The target is a bacterial hemerythrin-like domain-containing protein.

Target sequence: MNAISQLTQQHRLCDADFALTEEAVRQADWPKARAVFQAFQRAMLQHFSLEEDSLFPAFEAATGSNMGPTAVMRNEHSQMRALMQDMDQLLSAEHAADYLSCADTLLILMQQHNMKEENILYPMCSQLITGFDAMVSAGSAA

Starting minibinder sequence: MRKKIRENFEKNEEELKEIFRIAQKIIEKHSDDDDASEISEKVIKLVDDIIDEVLSGNLDEEELKEKIEELKSLE

Computed backbone of the complex, before any changes:
């Protein structure tokens, strides 16, 4: 599986865990909601780390700048981390309405972020980064 | 909300793909320029505005055309 497909699949797997968490919250199944949210958050943070530790630096080296599209992506990762922290606390407190409100915000941010990566950044990485497929495969296996 | 966002994306998929293609071309063209980061930020912000209008379903066809032309002007 090439790098774009692997990264895109990571987005879809995160989407699936996010949806499962929302379903558990709507059913008031708090043990399931907490367990699936932890899996979701772990998958999101692992995906962010692959990008921040390997993909973004390689892109920045290839373009000679760290102030381009990867700066926007890094800022959005910071925003999503903060939202997930809030949502974790709301799940622990079993505050369903507040959790679902934050989840709506995170959903919009995730979809906009993922569209930009899948349709702009990842194609550019494929063109500009020598060894892109190998880098993503190595980071995904970790 | 996820279902509504997906439906709005699918209705406008071809226009969104063209917008993304234009954005990629602009960023690549200017990647070696002194103002590459300023252009990239401006392009991404315009793309965000367009995505918001399309996915929210509040799309005015003339307004979208104006935003697409603004994006093209950065080429």
């Amino acid at each position: 599986m090439n790098a774009i497909s692997q990264l895109t699949q990571q987005h879809r797997l995160c989407d699936a865990d996010f949806a499962l968490t929302e379903e558990a919250v709507r059913q008031a199944d708090w043990p399931k909601a907490r367990a699936v949210f932890q899996a979701f958050q772990r998958a999101m943070l692992q995906h962010f780390s692959l990008e921040e530790d390997s993909l973004f630096p390689a892109f920045e080296a290839a373009t000679g700048s760290n102030m381009g599209p990867t700066a926007v992506m890094r800022n959005e990762h910071s925003q999503m981390r903060a939202l997930m922290q809030d949502m974790d606390q709301l799940l622990s407190a079993e505050h369903a309405a507040d959790y679902l409100s934050c989840a709506d915000t995170l959903l919009i941010l995730m979809q906009q972020h993922n569209m930009k990566e899948e349709n702009i950044l990842y194609p550019m990485c494929s063109q500009l980064i020598t060894g892109f497929d190998a880098m993503v495969s190595a980071g995904s296996a970790a | 909300m996820r279902k509504k966002i997906r439906e709005n994306f699918e209705k406008n998929e071809e226009e969104l793909k063209e917008i993304f293609r234009i954005a990629q071309k602009i960023i690549e063209k200017h990647s070696d320029d002194d103002d590459a980061s300023e252009i990239s930020e401006k392009v991404i912000k315009l793309v965000d505005d367009i995505i918001d209008e399309v996915l929210s379903g509040n799309l005015d066809e003339e307004e979208l055309k104006e935003k697409i032309e603004e994006l093209k002007s950065l080429e």

Nothing here was measured in a binding experiment: the structures and outcomes alike come from computational prediction.

The first design makes the substitution S37N in the binder's second helix, where the serine rests against the target's M67. Predicted affinity is about the same, so the starting sequence remains the best design so far. The asparagine forms a hydrogen bond with the target's S65 but gives up the M67 contact, and the two changes may roughly cancel.

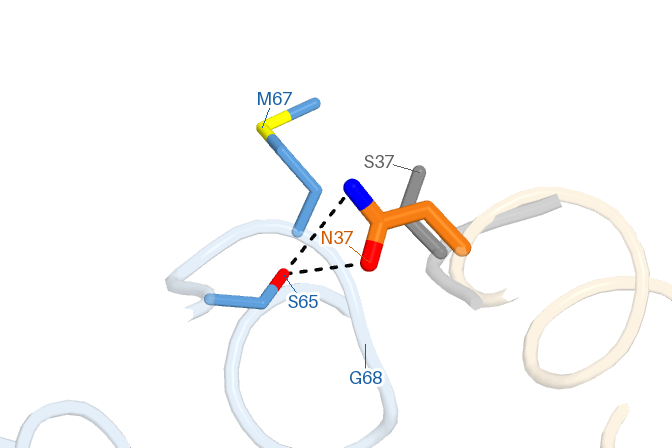
S37N beside the target's S65, M67 and G68, with the old side chain in gray, the new one in orange and target residues in blue. Here and below, any dashes link polar atoms that lie close in one sampled model; the text goes by what most predictions agree on, which may be fewer bonds.

One turn along that helix, S40N replaces a serine lying against the target's G68. Predicted affinity falls, and the serine stays. The model cannot place this binder with confidence, so there are no new contacts to interpret. Glycine lets a neighboring helix come very close, and there may be too little room for asparagine.

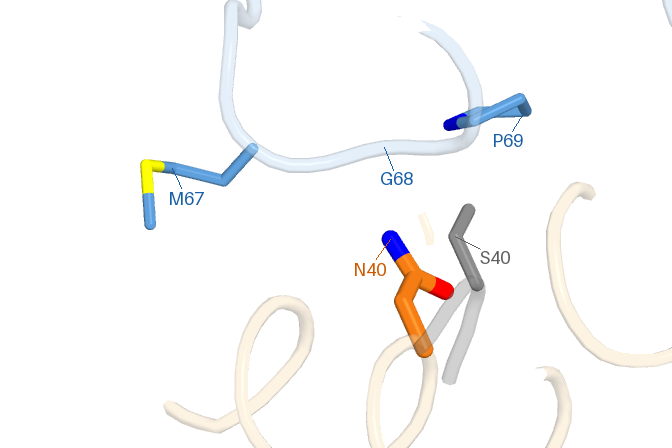
S40N with the target's M67, G68 and P69.

A23F and D52N come together. A23, in the binder's first helix, touches the target's I120, while D52, in the second, hydrogen bonds to the target's Q112. This design is predicted to bind more weakly, and neither substitution is kept. Again the binding geometry is uncertain. A phenyl ring could crowd the space that alanine occupies, or the lost charge could matter, and the pair does not separate these possibilities.

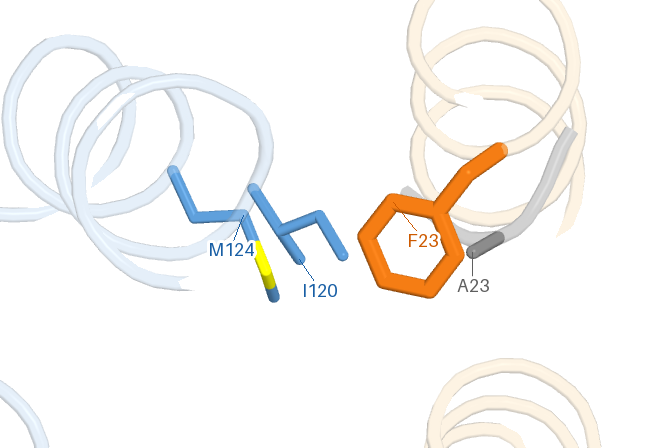
A23F with the target's I120 and M124.

S37D returns to the serine that touches the target's M67. Predicted affinity rises, making this the best design so far. Aspartate hydrogen bonds to the target's S65, as asparagine does, but also preserves the M67 contact. Having both probably explains the difference between these similarly sized residues, and a charged carboxylate is also a good acceptor for a serine hydroxyl.

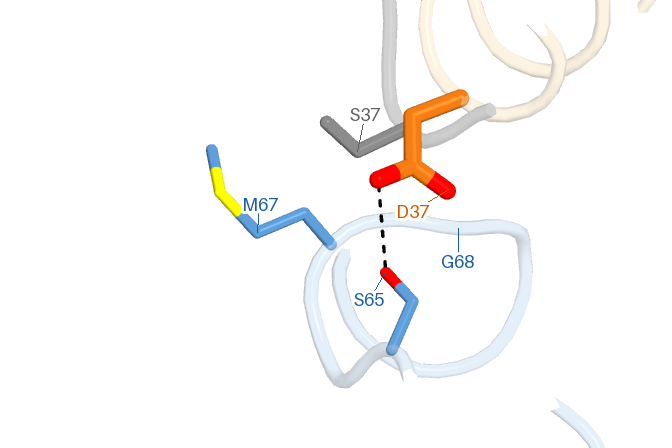
S37D with the target's S65, M67 and G68.

With D37 in place, E28M changes a first-helix glutamate that now hydrogen bonds to the target's Q127. Predicted affinity is much higher, and M28 is carried forward. The methionine lies across the target's M124, Q127 and L128, and elsewhere the binder's R2 picks up a contact with the target's A19. M124 and L128 offer a greasy surface, which a flexible nonpolar chain probably covers far better than a charged group that is costly to strip of water.

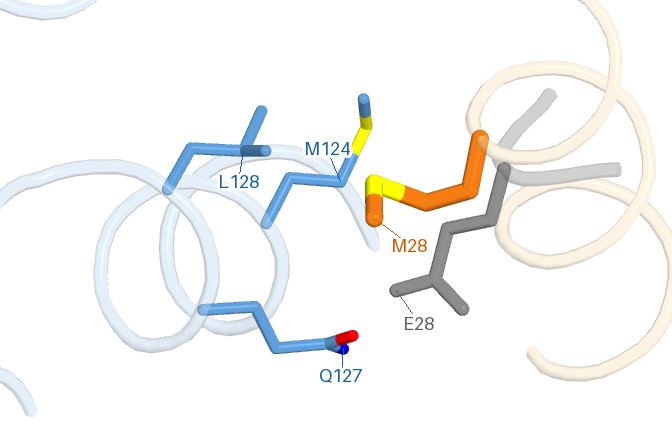
E28M with the target's M124, Q127 and L128.

The next design combines I5A and I51L. The binder's I5, in the first helix, contacts the target's L107, and its I51, in the second, contacts the target's Q112 and M115. There is little change in predicted affinity, so the pair is not adopted. A5 only grazes the target's Q111, and L51 retains Q112 but leaves M115. The binder's M1 and R2 also lose contact with the target's D104 and A19, respectively. Both substitutions could be harmless, or one could be masking the other.

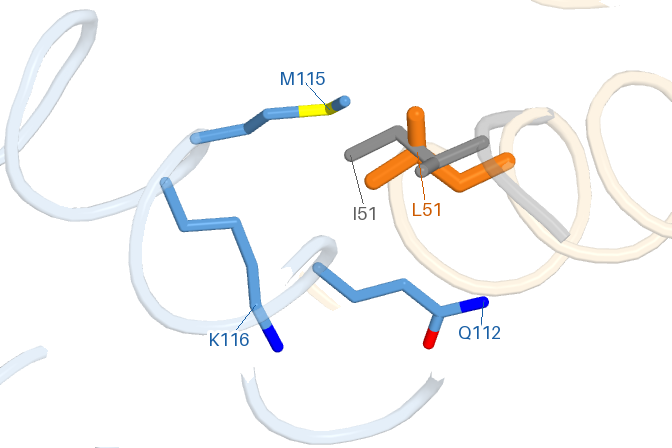
I51L with the target's Q112, M115 and K116.

F20W enlarges a first-helix ring that sits against the target's M115, N119 and I120. The result is a lower predicted affinity, and phenylalanine is retained. Tryptophan still reaches M115 and N119 but loses I120. The binder's Q24 shifts too, leaving the target's M124 for P123 and a hydrogen bond to the N119 backbone, while the binder's M1 gains the target's L107. The larger ring seems to disturb the fit over I120 and M124 by more than the new contacts repay.

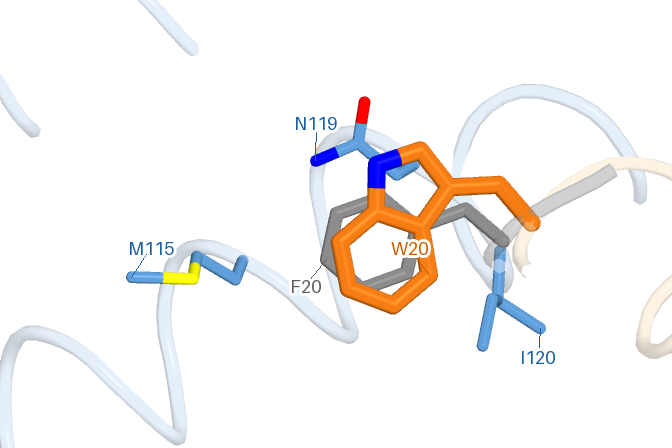
F20W with the target's M115, N119 and I120.

Near the binder's N-terminus, R2F replaces an arginine that forms a salt bridge with the target's E22 and touches A19 and L107. Predicted affinity holds roughly steady, and R2 stays. Phenylalanine keeps only L107, while the binder's I5 gains the target's Q111. Nonpolar contact may make up for the missing salt bridge, which evidently is not essential in the model.

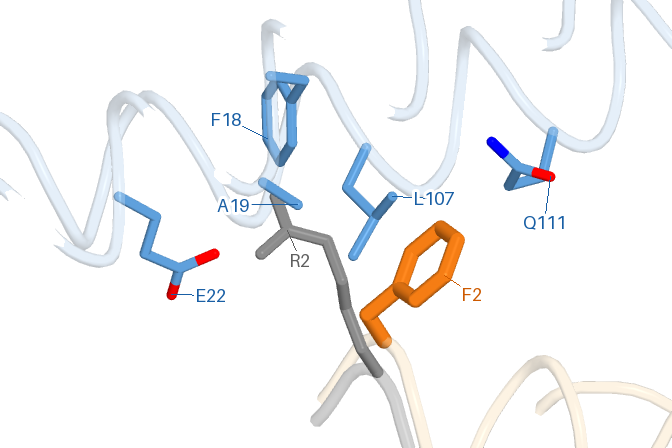
R2F with the target's F18, A19, E22, L107 and Q111.

I51L is now made alone, replacing the isoleucine that touches the target's Q112 and M115. The binder is predicted to bind more tightly, and this becomes the best design so far. Leucine contacts only Q112, and the binder's M1 gains the target's L107, so the local contacts do not explain the improvement well. Leucine generally suits a helix better than isoleucine, which may contribute. The result also suggests that I5A carries a cost that hides this benefit in the earlier pair.

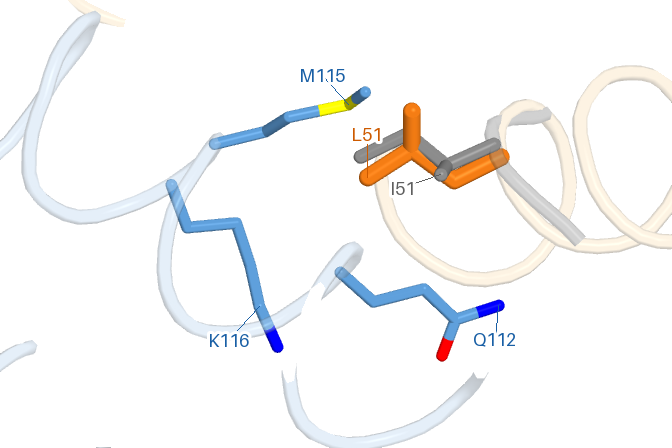
I51L with the target's Q112, M115 and K116.

K17Q in the first helix and E41H in the second change two binder residues that have no consistent contact with the target. Predicted affinity rises, and both substitutions are carried forward. Q17 just brushes the target's N119. H41 hydrogen bonds to the backbone of the target's M67 and G68 and rests against G68 and V72, while the binder's D37 adds contact with G68, including a backbone hydrogen bond. Loops often leave backbone groups free for such partners. The contacts make histidine the likelier contributor, but neither substitution is tested alone.

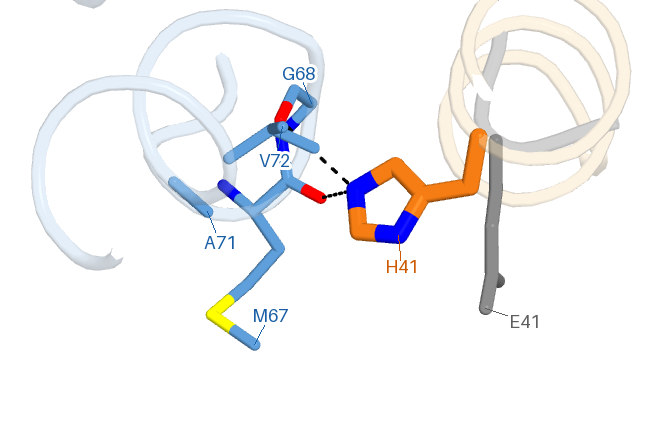
E41H with the target's M67, G68, A71 and V72.

Q24F and I27L alter two first-helix residues that both touch the target's M124. Predicted affinity is essentially unchanged, and the best design so far stands. Both new side chains keep M124, and F24 also reaches the target's P123. With the binder's M28 already covering this patch, more nonpolar surface may have little to add, though opposing effects cannot be excluded.

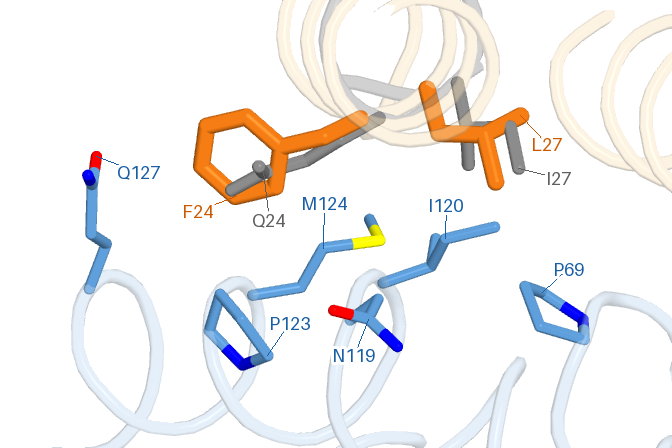
Q24F and I27L with the target's P69, N119, I120, P123, M124 and Q127.

H41Y replaces the histidine that hydrogen bonds to the target's M67 and G68 backbone and contacts V72. This time the prediction is weaker binding, so histidine stays. Tyrosine finds no lasting contact, and the binder's D37 loses its hold on G68, although its Q24 gains a hydrogen bond to the target's Q127. Like the original glutamate, tyrosine fails to engage the loop. This suggests that the site needs histidine's compact shape and well-placed ring nitrogens, which a longer aromatic side chain cannot supply.

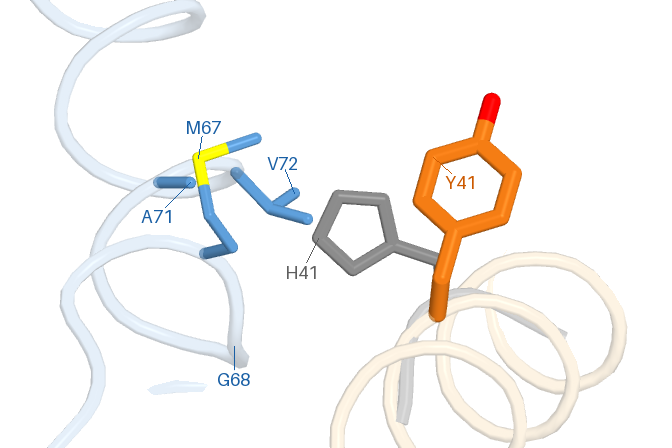
H41Y with the target's M67, G68, A71 and V72.

I5M changes the binder isoleucine that now touches the target's L107 and Q111. Predicted affinity hardly moves, and the substitution is not kept. Methionine preserves both contacts and extends to the target's I108, but the binder's R2 loses a hydrogen bond to the backbone of the target's F18. Taken with the apparent cost of alanine, this suggests that the position benefits from nonpolar bulk without demanding an exact shape.

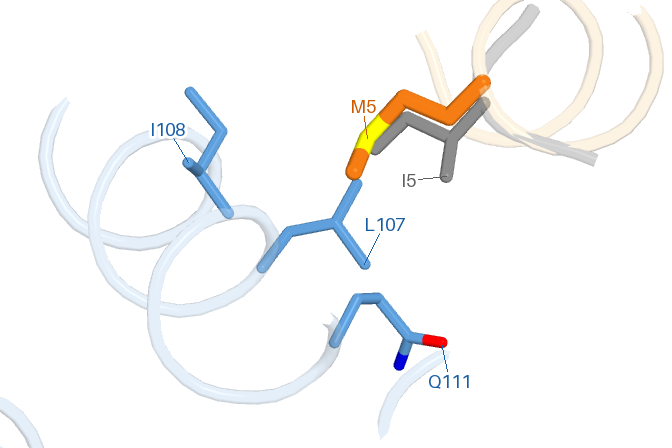
I5M with the target's L107, I108 and Q111.

In the second helix, I44F replaces a residue resting on the target's P69 and V72. The design is predicted to bind about as tightly as before, so I44 remains. The ring keeps those contacts and also reaches the target's M73, K116 and I120, while the binder's L51 gains the target's M115. There appears to be room for phenylalanine, but the contacts do not explain why filling it brings no benefit.

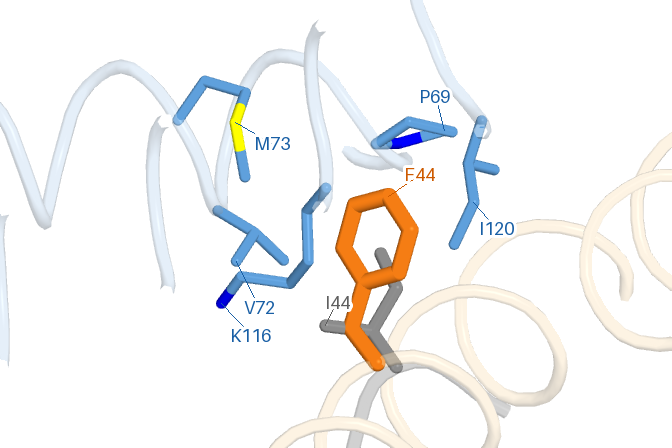
I44F with the target's P69, V72, M73, K116 and I120.

Another design pairs I27L with I44F, changing the isoleucines that touch the target's M124 and its P69 and V72, respectively. Predicted affinity stays level, and neither is adopted. L27 keeps M124, and F44 makes the same wider contacts as it does alone. The binder's S40 gains the target's G68, but its Q24 loses M124 and its H41 loses the hydrogen bond to G68. Both positions seem tolerant of these nonpolar replacements, with no sign that they reinforce each other.

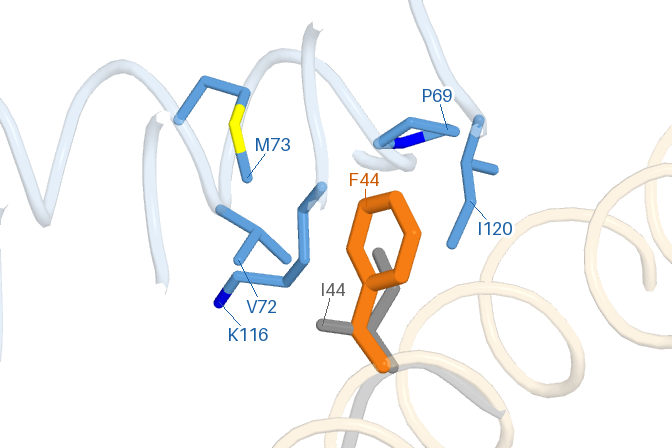
I44F with the target's P69, V72, M73, K116 and I120.

F9Y adds a hydroxyl to a first-helix ring lying against the target's M115. No clear change in predicted affinity follows, and F9 stays. Tyrosine keeps the M115 contact, and the binder's Q17 gains a hydrogen bond to the target's N119. The ring, common to both residues, probably does the useful work here.

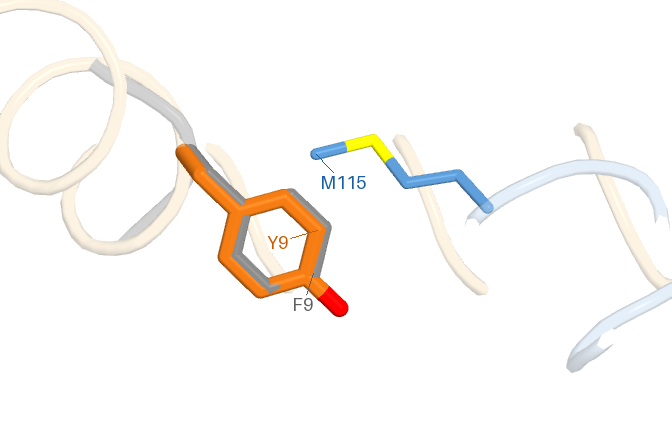
F9Y with the target's M115.

The best design overall carries K17Q, E28M, S37D, E41H and I51L. Its predicted affinity is much higher than that of the starting binder, and its interface is modelled with confidence.

Final sequence: MRKKIRENFEKNEEELQEIFRIAQKIIMKHSDDDDADEISHKVIKLVDDILDEVLSGNLDEEELKEKIEELKSLE

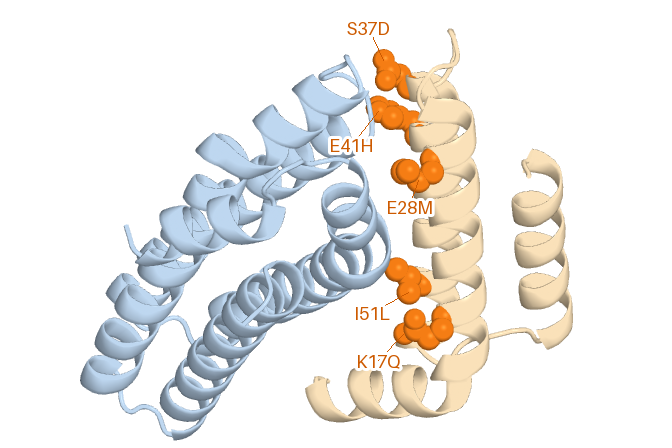
The final complex, with the target in pale blue, the binder in pale orange and the side chains that differ from the start as orange spheres.

For this target, the predictions favor nonpolar coverage of the helical surface together with well-matched polar groups at the loop. Methionine at binder position 28, over the target's M124 and L128, gives the largest predicted gain. At the target's loop from S65 to G68, they favor aspartate at binder position 37, histidine at 41 (introduced alongside Q17) and the small serine at 40. Phenylalanine is preferred to tryptophan at binder position 20, against the target's N119 and I120, and leucine to isoleucine at 51, beside the target's Q112. Binder positions 5, 9, 27 and 44 accept the alternative bulky residues tried without a clear gain. The binder's D48 retains a salt bridge with the target's K116, despite the nearby like charge of E76, but its contribution is untested.

The predictions argue against S40N, F20W, H41Y, the pairing of A23F with D52N, and probably I5A. They also give little reason to add bulk merely to touch more of the target, since wider contact often leaves predicted affinity where it was.